# Side-chain replacements in a minibinder against a Coemansia UBC domain

## The starting design

The target was a UBC core domain-containing protein from Coemansia, possibly just one domain of it.

Target sequence: MAAALRTKRLLRELRQLKKTPSAHIALDATDSIDRWTVRLRGVKGTLYADEEFTLAFDFPATYPHEAPTVVFVGAVPVHPHIYSNGHICLSILYKYWCPVLTVDAICQSVLSMLSSCEKKSEPHH

Starting 65-residue minibinder: MPKLSDEEVEEAISNPKAIQEFVRFDKEVAKIKSEEELEKFLKERPELSEAGRKLLRYFFQIMQQ

Predicted structure:
């Protein structure tokens, strides 16, 4: 039952991503319904303009009640809230996760975080 | 292989048997690299519902794009 409900939600999200073409957010590949890679392209006029990055999403068995694990893989942007290992300091992925949030919403939030950056630097301790 | 309409996809997603068949076979379909290979896979499993076949084809099409 839980696997069927999670699968139904994820198939609907996949459809939504494919229906809404974007120059900045595109589904790249999936190994299965459980793990997606999504390509982000930085917005013109920002510090990340035309840079490409890849996010890996891993969906827990309890998705969407629990957030997916979301990390940058490959090239990692230099940003005050993104660690060099690809981990992202973004509250909607942790404390403020809400089941109504989607992969698309997460990608939009990450892109917004990148676009608002005024100086590329690593996270401070 | 013709693309499914949004209505056809939603109908298949809402079908409980199709979802169960998808859960059973999605990882095997993810390894398939051509339409010819997919149709052979489906032909070998005549017990699959029409809705389940639609979902597996839809998933294959997503992975190719």
């Amino acid at each position: 039952m839980a696997a069927a409900l999670r699968t139904k939600r994820l198939l609907r999200e996949l459809r939504q991503l494919k229906k809404t073409p974007s120059a900045h957010i595109a589904l790249d590949a999936t190994d299965s319904i459980d793990r997606w890679t999504v390509r982000l392209r930085g917005v013109k006029g920002t510090l990340y303009a035309d840079e490409e990055f890849t996010l890996a999403f891993d969906f827990p068995a309890t998705y969407p009640h629990e957030a997916p694990t979301v990390v940058f893989v490959g090239a990692v942007p230099v940003h005050p809230h993104i660690y060099s290992n690809g981990h992202i300091c973004l509250s909607i992925l942790y404390k403020y996760w809400c089941p109504v949030l989607t992969v698309d919403a997460i990608c939009q939030s990450v892109l917004s975080m990148l676009s608002s950056c005024e100086k590329k630097s690593e996270p401070h301790h | 292989m013709p693309k499914l309409s949004d209505e056809e996809v939603e109908e298949a997603i809402s079908n409980p048997k199709a979802i169960q068949e998808f859960v059973r076979f999605d990882k095997e379909v993810a390894k398939i690299k051509s339409e010819e290979e997919l149709e052979k896979f489906l032909k070998e499993r005549p017990e699959l519902s029409e809705a389940g076949r639609k979902l597996l084809r839809y998933f294959f099409q997503i992975m190719q794009q």

All structures and outcomes here came from computational prediction, and none from an assay.

Three binder helices met a target helix and the strand and loop beside it. In helix 1, Val9 and Ile13 lay along the target helix, while Asp6 and Glu10 formed salt bridges with its Lys19, Arg12 and Arg15. Helix 2 covered target Ala4, Thr7, Leu11 and Ile33 and reached Asp34. Helix 4 ran across target Leu11, Leu14 and Arg15 to the strand residues Thr30 and Ser32.

## Across the three contacting helices

The first variant was V23A+Y58Q+F59D. Binder Val23 had rested on target Thr7, Tyr58 on Arg15 and Phe59 on Ser32. It scored far below the starting design, and no reliable pose emerged. Trading two rings for polar groups while shortening a valine probably removed too much packing, though no single replacement could be blamed.

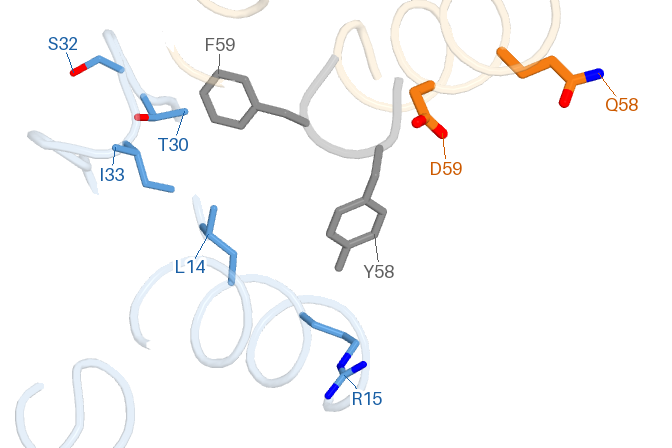
F59D and Y58Q overlaid on the earlier pose near target Leu14, Arg15 and Ser32, with old side chains gray, new ones orange and target residues blue. Here and below, any dashes link polar atoms that lie close in one sampled model; some don't hold up in repeat predictions, and the text doesn't count them.

E10A+S14R+D26E altered binder Glu10, which paired with target Arg12 and Arg15, along with Ser14, which grazed Lys8 and Arg12, and Asp26, which grazed Ser32 and Ile33. Predicted affinity decreased, and the binder's placement became uncertain. Removing an acid and adding an arginine beside a basic helix may have spoiled the charge match.

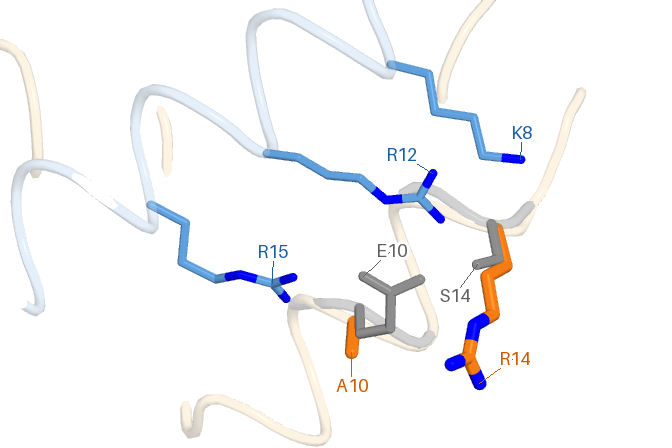
E10A and S14R overlaid on the earlier pose, with target Lys8, Arg12 and Arg15.

I19V shortened a helix 2 residue that sat against target Ala4 and Lys8. The variant scored level with the starting design and was not kept. Valine touched target Ala4 and Thr7, suggesting that either branched, nonpolar side chain could cover this end of the helix.

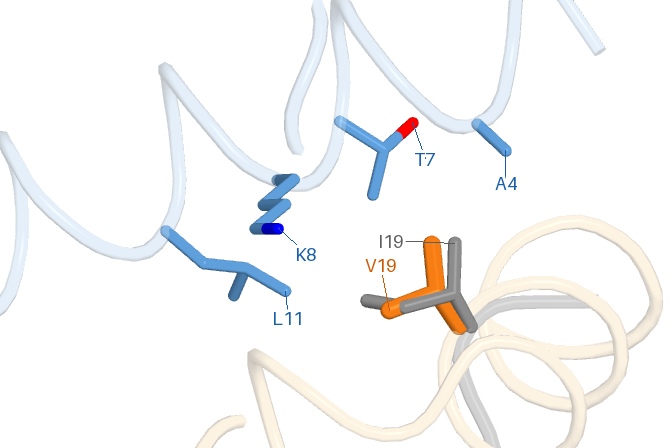
I19V beside target Ala4, Thr7, Lys8 and Leu11.

In V9A+D26Y+F59W, binder Val9 had lain against target Arg15, Asp26 near Ser32 and Ile33, and Phe59 against Ser32. This variant was predicted to bind more weakly than the starting design. It gave no dependable pose; crowding by two larger rings and lost packing at position 9 were both possible causes.

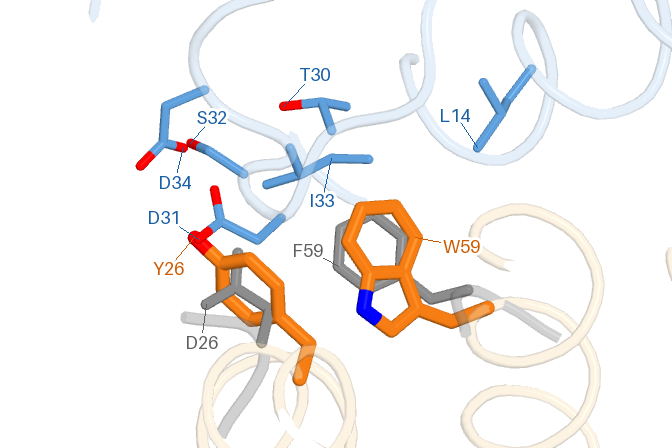
F59W and D26Y beside target Leu14 and the stretch from Thr30 to Asp34.

## Target Leu11 and its surroundings

Y58F removed the hydroxyl from the helix 4 ring that leaned on target Arg15. Predicted affinity increased, making this the best design so far. Phe58 contacted target Leu11 as well as Arg15. Elsewhere, binder Asp26 gained a hydrogen bond to the backbone of target Ile33, and Ala30 met target Asp31. Without a polar tip to accommodate, the ring probably settled more easily against the leucine.

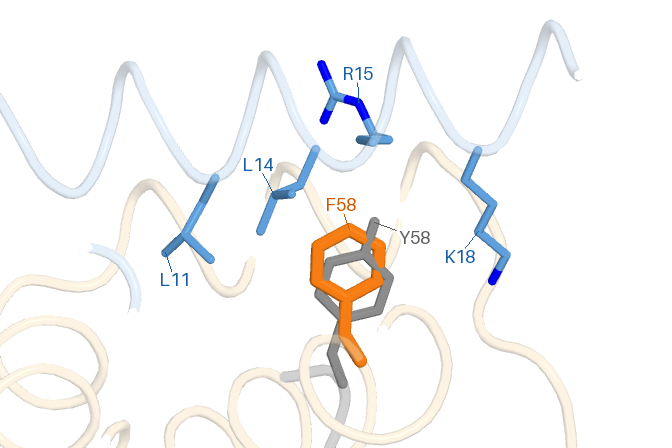
Y58F among target Leu11, Leu14, Arg15 and Lys18.

F22Q replaced the helix 2 ring that spanned target Thr7, Leu11 and Ile33. The score fell far below that of the Y58F design, and the model could not place the binder with confidence. A flexible amide was presumably a poor cover for this largely nonpolar patch.

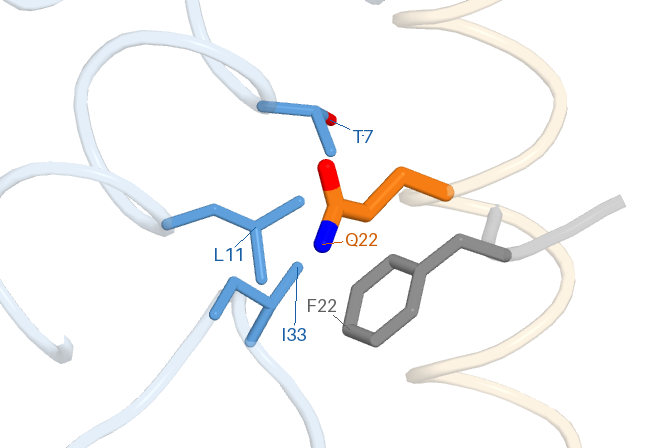
F22Q overlaid on the earlier pose, facing target Thr7, Leu11 and Ile33.

Near the end of helix 4, I62Y changed a residue in contact with target Leu14 and Lys18. The variant was predicted to bind much more weakly than the best design so far. No trustworthy pose remained to inspect, but tyrosine may have been too bulky for the space.

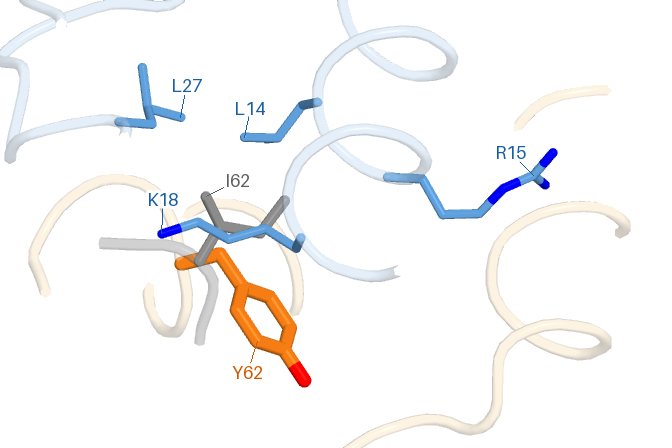
I62Y near target Leu14, Arg15, Lys18 and Leu27.

K27Q neutralized a helix 2 lysine that lay against target Ser32 and had, in the starting design, paired with Asp34. Predicted affinity dropped sharply, leaving the pose unresolved. A positive charge may have been useful near target Asp31 and Asp34, although the Ser32 contact alone did not explain so large a drop.

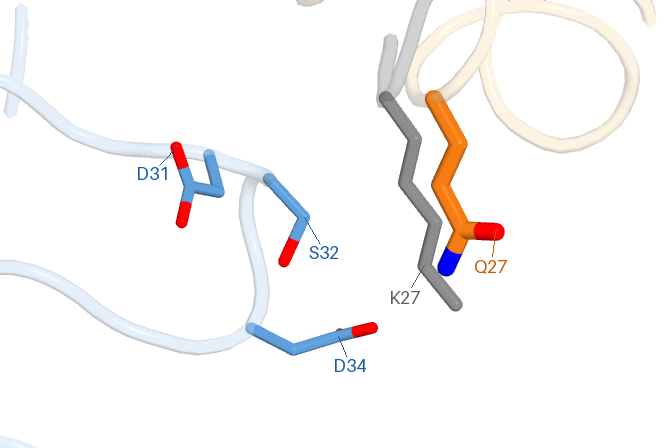
K27Q beside target Asp31, Ser32 and Asp34.

E10K reversed the charge of the helix 1 residue that bridged target Arg12 and Arg15. It scored far below the best design so far and had no well-defined pose. Lysine would have exchanged two salt bridges for repulsion, a reading consistent with the earlier decline of the variant containing E10A.

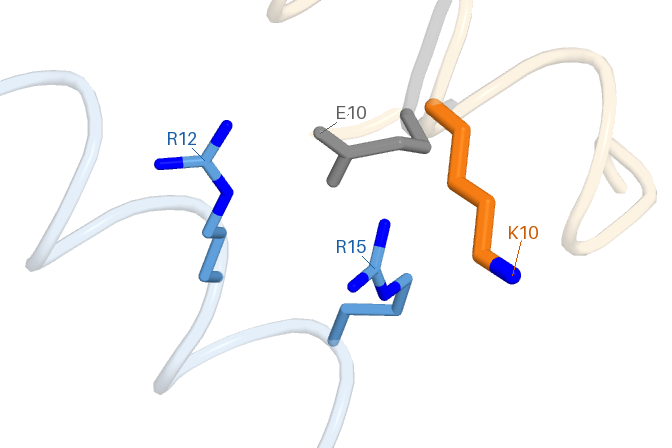
E10K overlaid on the earlier pose, opposite target Arg12 and Arg15.

L55F enlarged a helix 4 residue whose only target partner was Leu11. Binding was predicted to be much weaker, and the docking became unreliable. Binder Ile13, Phe22 and Phe58 already surrounded that leucine, so another ring probably did not fit.

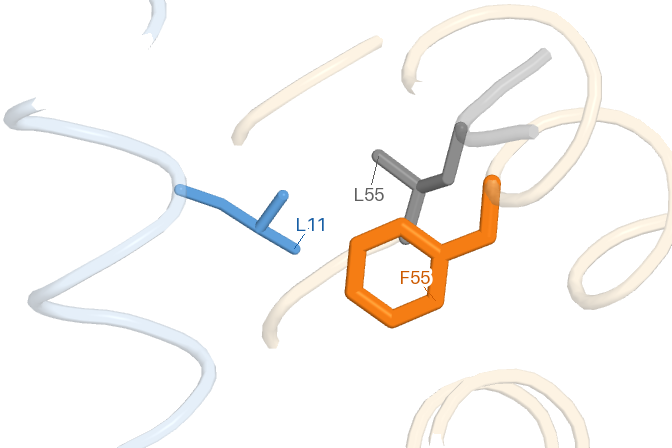
L55F next to target Leu11.

## The target strand and the Lys19 region

M63R replaced the methionine at the end of helix 4 that rested on target Thr30. This variant scored above the Y58F design and became the best design so far. Arg63 hydrogen-bonded to target Thr30, and binder Asp6 gained a backbone hydrogen bond with target Arg15. A long hydrogen-bond donor appeared to suit this polar edge better than methionine.

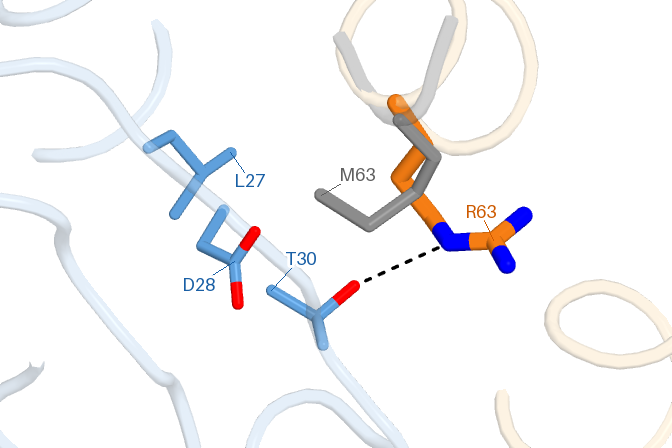
M63R beside target Leu27, Asp28 and Thr30.

A30S+F58M+R63Q followed, at binder positions that had contacted target Asp31, Leu11 and Arg15, and Thr30, respectively. Predicted affinity was essentially unchanged, so the Y58F+M63R design was retained. Met58 and Gln63 only brushed their partners, but Ser30 kept the Asp31 contact and hydrogen-bonded to the backbone of target Thr30. Helix 1 also rearranged its contacts: binder Asp6 took over the salt bridge to target Arg15 from Glu10, and Ser14 bonded to target Lys8. Gains and losses may have cancelled.

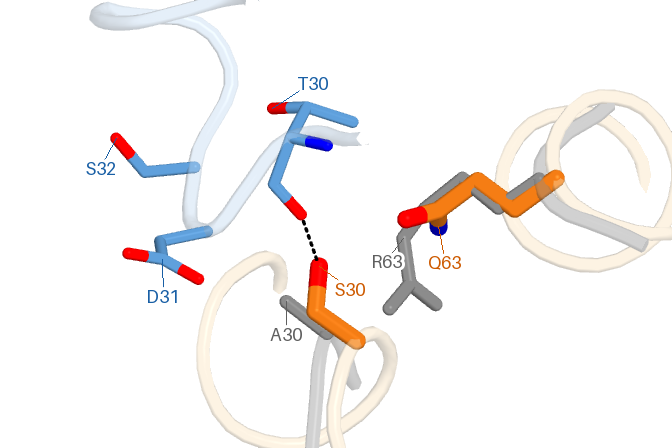
A30S and R63Q along target Thr30, Asp31 and Ser32.

D6E+I19Y+F59W enlarged a residue in each contacting helix. Binder Asp6 had engaged target Arg15 and Lys19; Ile19 had covered Ala4, Thr7 and Lys8; and Phe59 had touched Leu14, Thr30 and Ser32. The variant scored far below the best design so far, with no credible pose. Crowding was plausible, and both variants containing Trp59 had fared poorly, but neither isolated it.

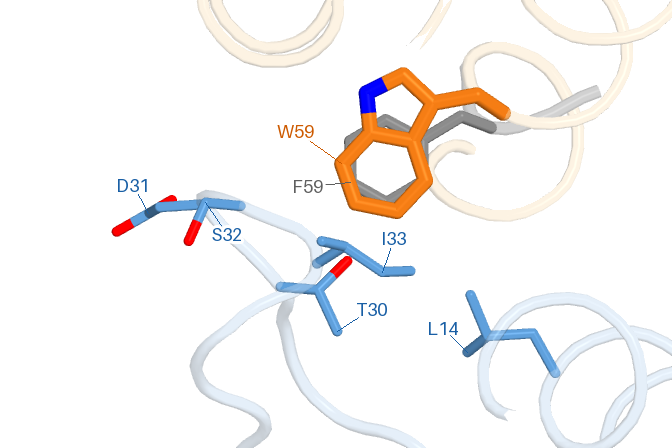
F59W beside target Leu14, Thr30, Asp31, Ser32 and Ile33.

## Helix 2 and its neighbors

K17E+Q20N+I62V combined two helix 2 positions that had no steady target contact with binder Ile62, which touched target Leu14 and Lys18. It was predicted to bind more tightly, and all three replacements were carried forward in the best design so far. Glu17 still made no steady contact, Asn20 grazed target Ala4, and Val62 kept only Lys18. Binder Phe59 now reached target Ile33, and Asp6 formed a salt bridge with Arg15 in place of its backbone hydrogen bond. Arg63 lost its earlier bond to target Thr30 but bonded to that residue's backbone. Closer seating of helix 4 or added negative charge near the basic target helix might have helped; the contributions could not be separated.

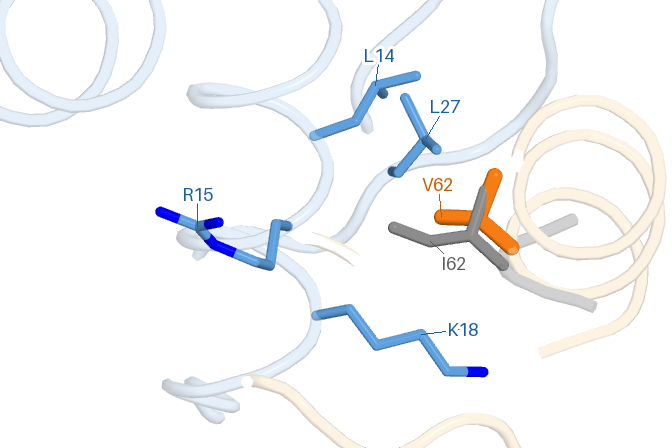
I62V near target Leu14, Arg15, Lys18 and Leu27.

F22Y added a hydroxyl to the binder ring lying across target Thr7, Leu11 and Ile33. Predicted affinity decreased relative to the best design so far. Tyr22 kept Thr7 and Leu11 but lost Ile33, while binder Asp26 lost its bond to the Ile33 backbone and Lys27 left target Ser32. The hydroxyl seemed to push helix 2 away from the loop. As with glutamine, polarity appeared unwelcome here.

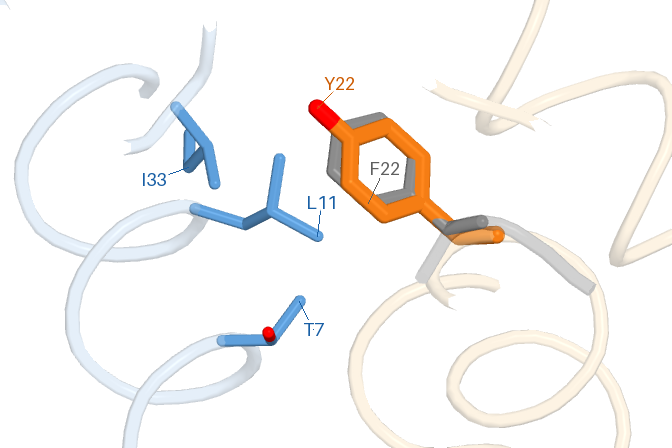
F22Y facing target Thr7, Leu11 and Ile33.

F59E put an acid in place of the helix 4 ring that contacted target Leu14, Thr30, Ser32 and Ile33. The result scored far below the best design so far. Glu59 no longer met Leu14 and only skimmed the other three; binder Val62 also lost target Lys18, and Arg63 lost its bond to the Thr30 backbone. A charge in this partly nonpolar site probably loosened the end of helix 4, in keeping with the variant containing F59D.

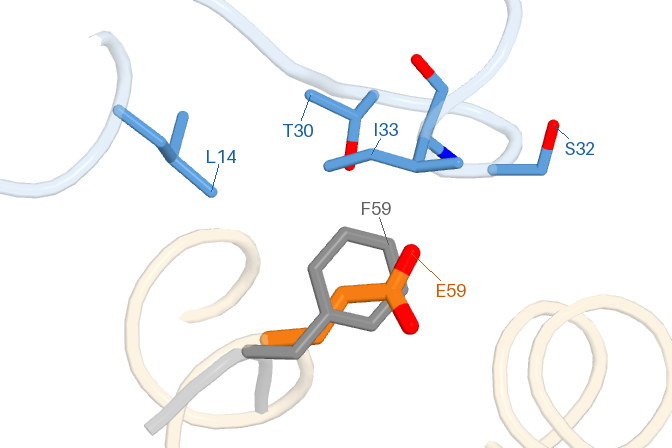
F59E beside target Leu14, Thr30, Ser32 and Ile33.

In I13T+I19V+A30F, binder Ile13 had lain across target Lys8, Leu11 and Arg12, Ile19 across Ala4, Thr7 and Lys8, and Ala30 lightly against Thr30, Asp31 and Ser32. Predicted affinity decreased steeply, and no convincing pose was found. Since I19V alone had been neutral in the starting design, the likelier causes were a polar threonine beside target Leu11, a bulky ring against the strand, or both.

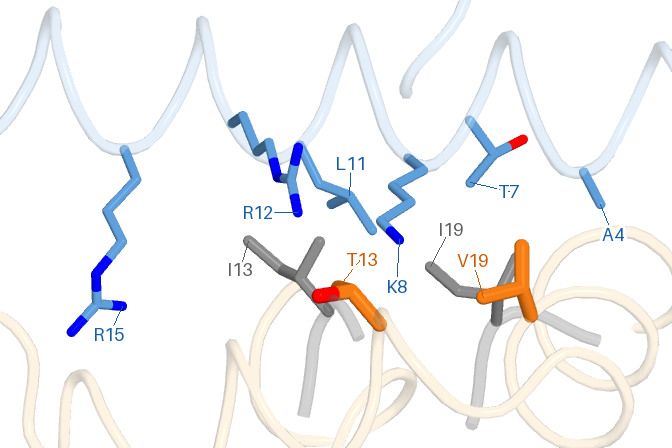
I13T and I19V along target Ala4, Thr7, Lys8, Leu11, Arg12 and Arg15.

## The resulting design

The best design overall carried K17E+Q20N+Y58F+I62V+M63R. It scored far above the starting design, and its interface was predicted with confidence.

Final sequence: MPKLSDEEVEEAISNPEAINEFVRFDKEVAKIKSEEELEKFLKERPELSEAGRKLLRFFFQVRQQ

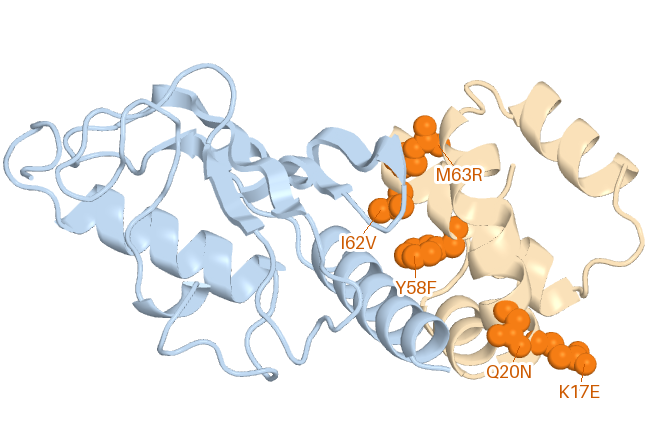
The final complex, with the target pale blue, the binder pale orange and side chains that differ from the start shown as orange spheres.

## What this target wants from a binder

The predictions favored a closely fitted nonpolar center over target Leu11, Leu14 and Ile33, supplied by binder Ile13, Phe22, Leu55, Phe58 and Phe59. Phenylalanine was preferred to tyrosine at both 22 and 58, although methionine at 58 was tolerated in one combination. Modest branched side chains suited the margins: isoleucine or valine at 19 and at 62.

Around that center, the predictions favored complementary polar groups. Binder Asp6 and Glu10 faced target Arg12, Arg15 and Lys19, with the evidence for an acid clearest at position 10. On the other side, Asp26 bonded to the backbone of target Ile33, Lys27 paired with Asp34, and Arg63 donated a hydrogen bond at Thr30.

The changes to avoid, by these predictions, were polar groups at binder position 22, an acid at 59, a positive charge at 10, loss of the lysine at 27, and aromatic bulk at 55 or 62. Tryptophan at 59 and threonine at 13 also looked unfavorable, but were seen only alongside other replacements.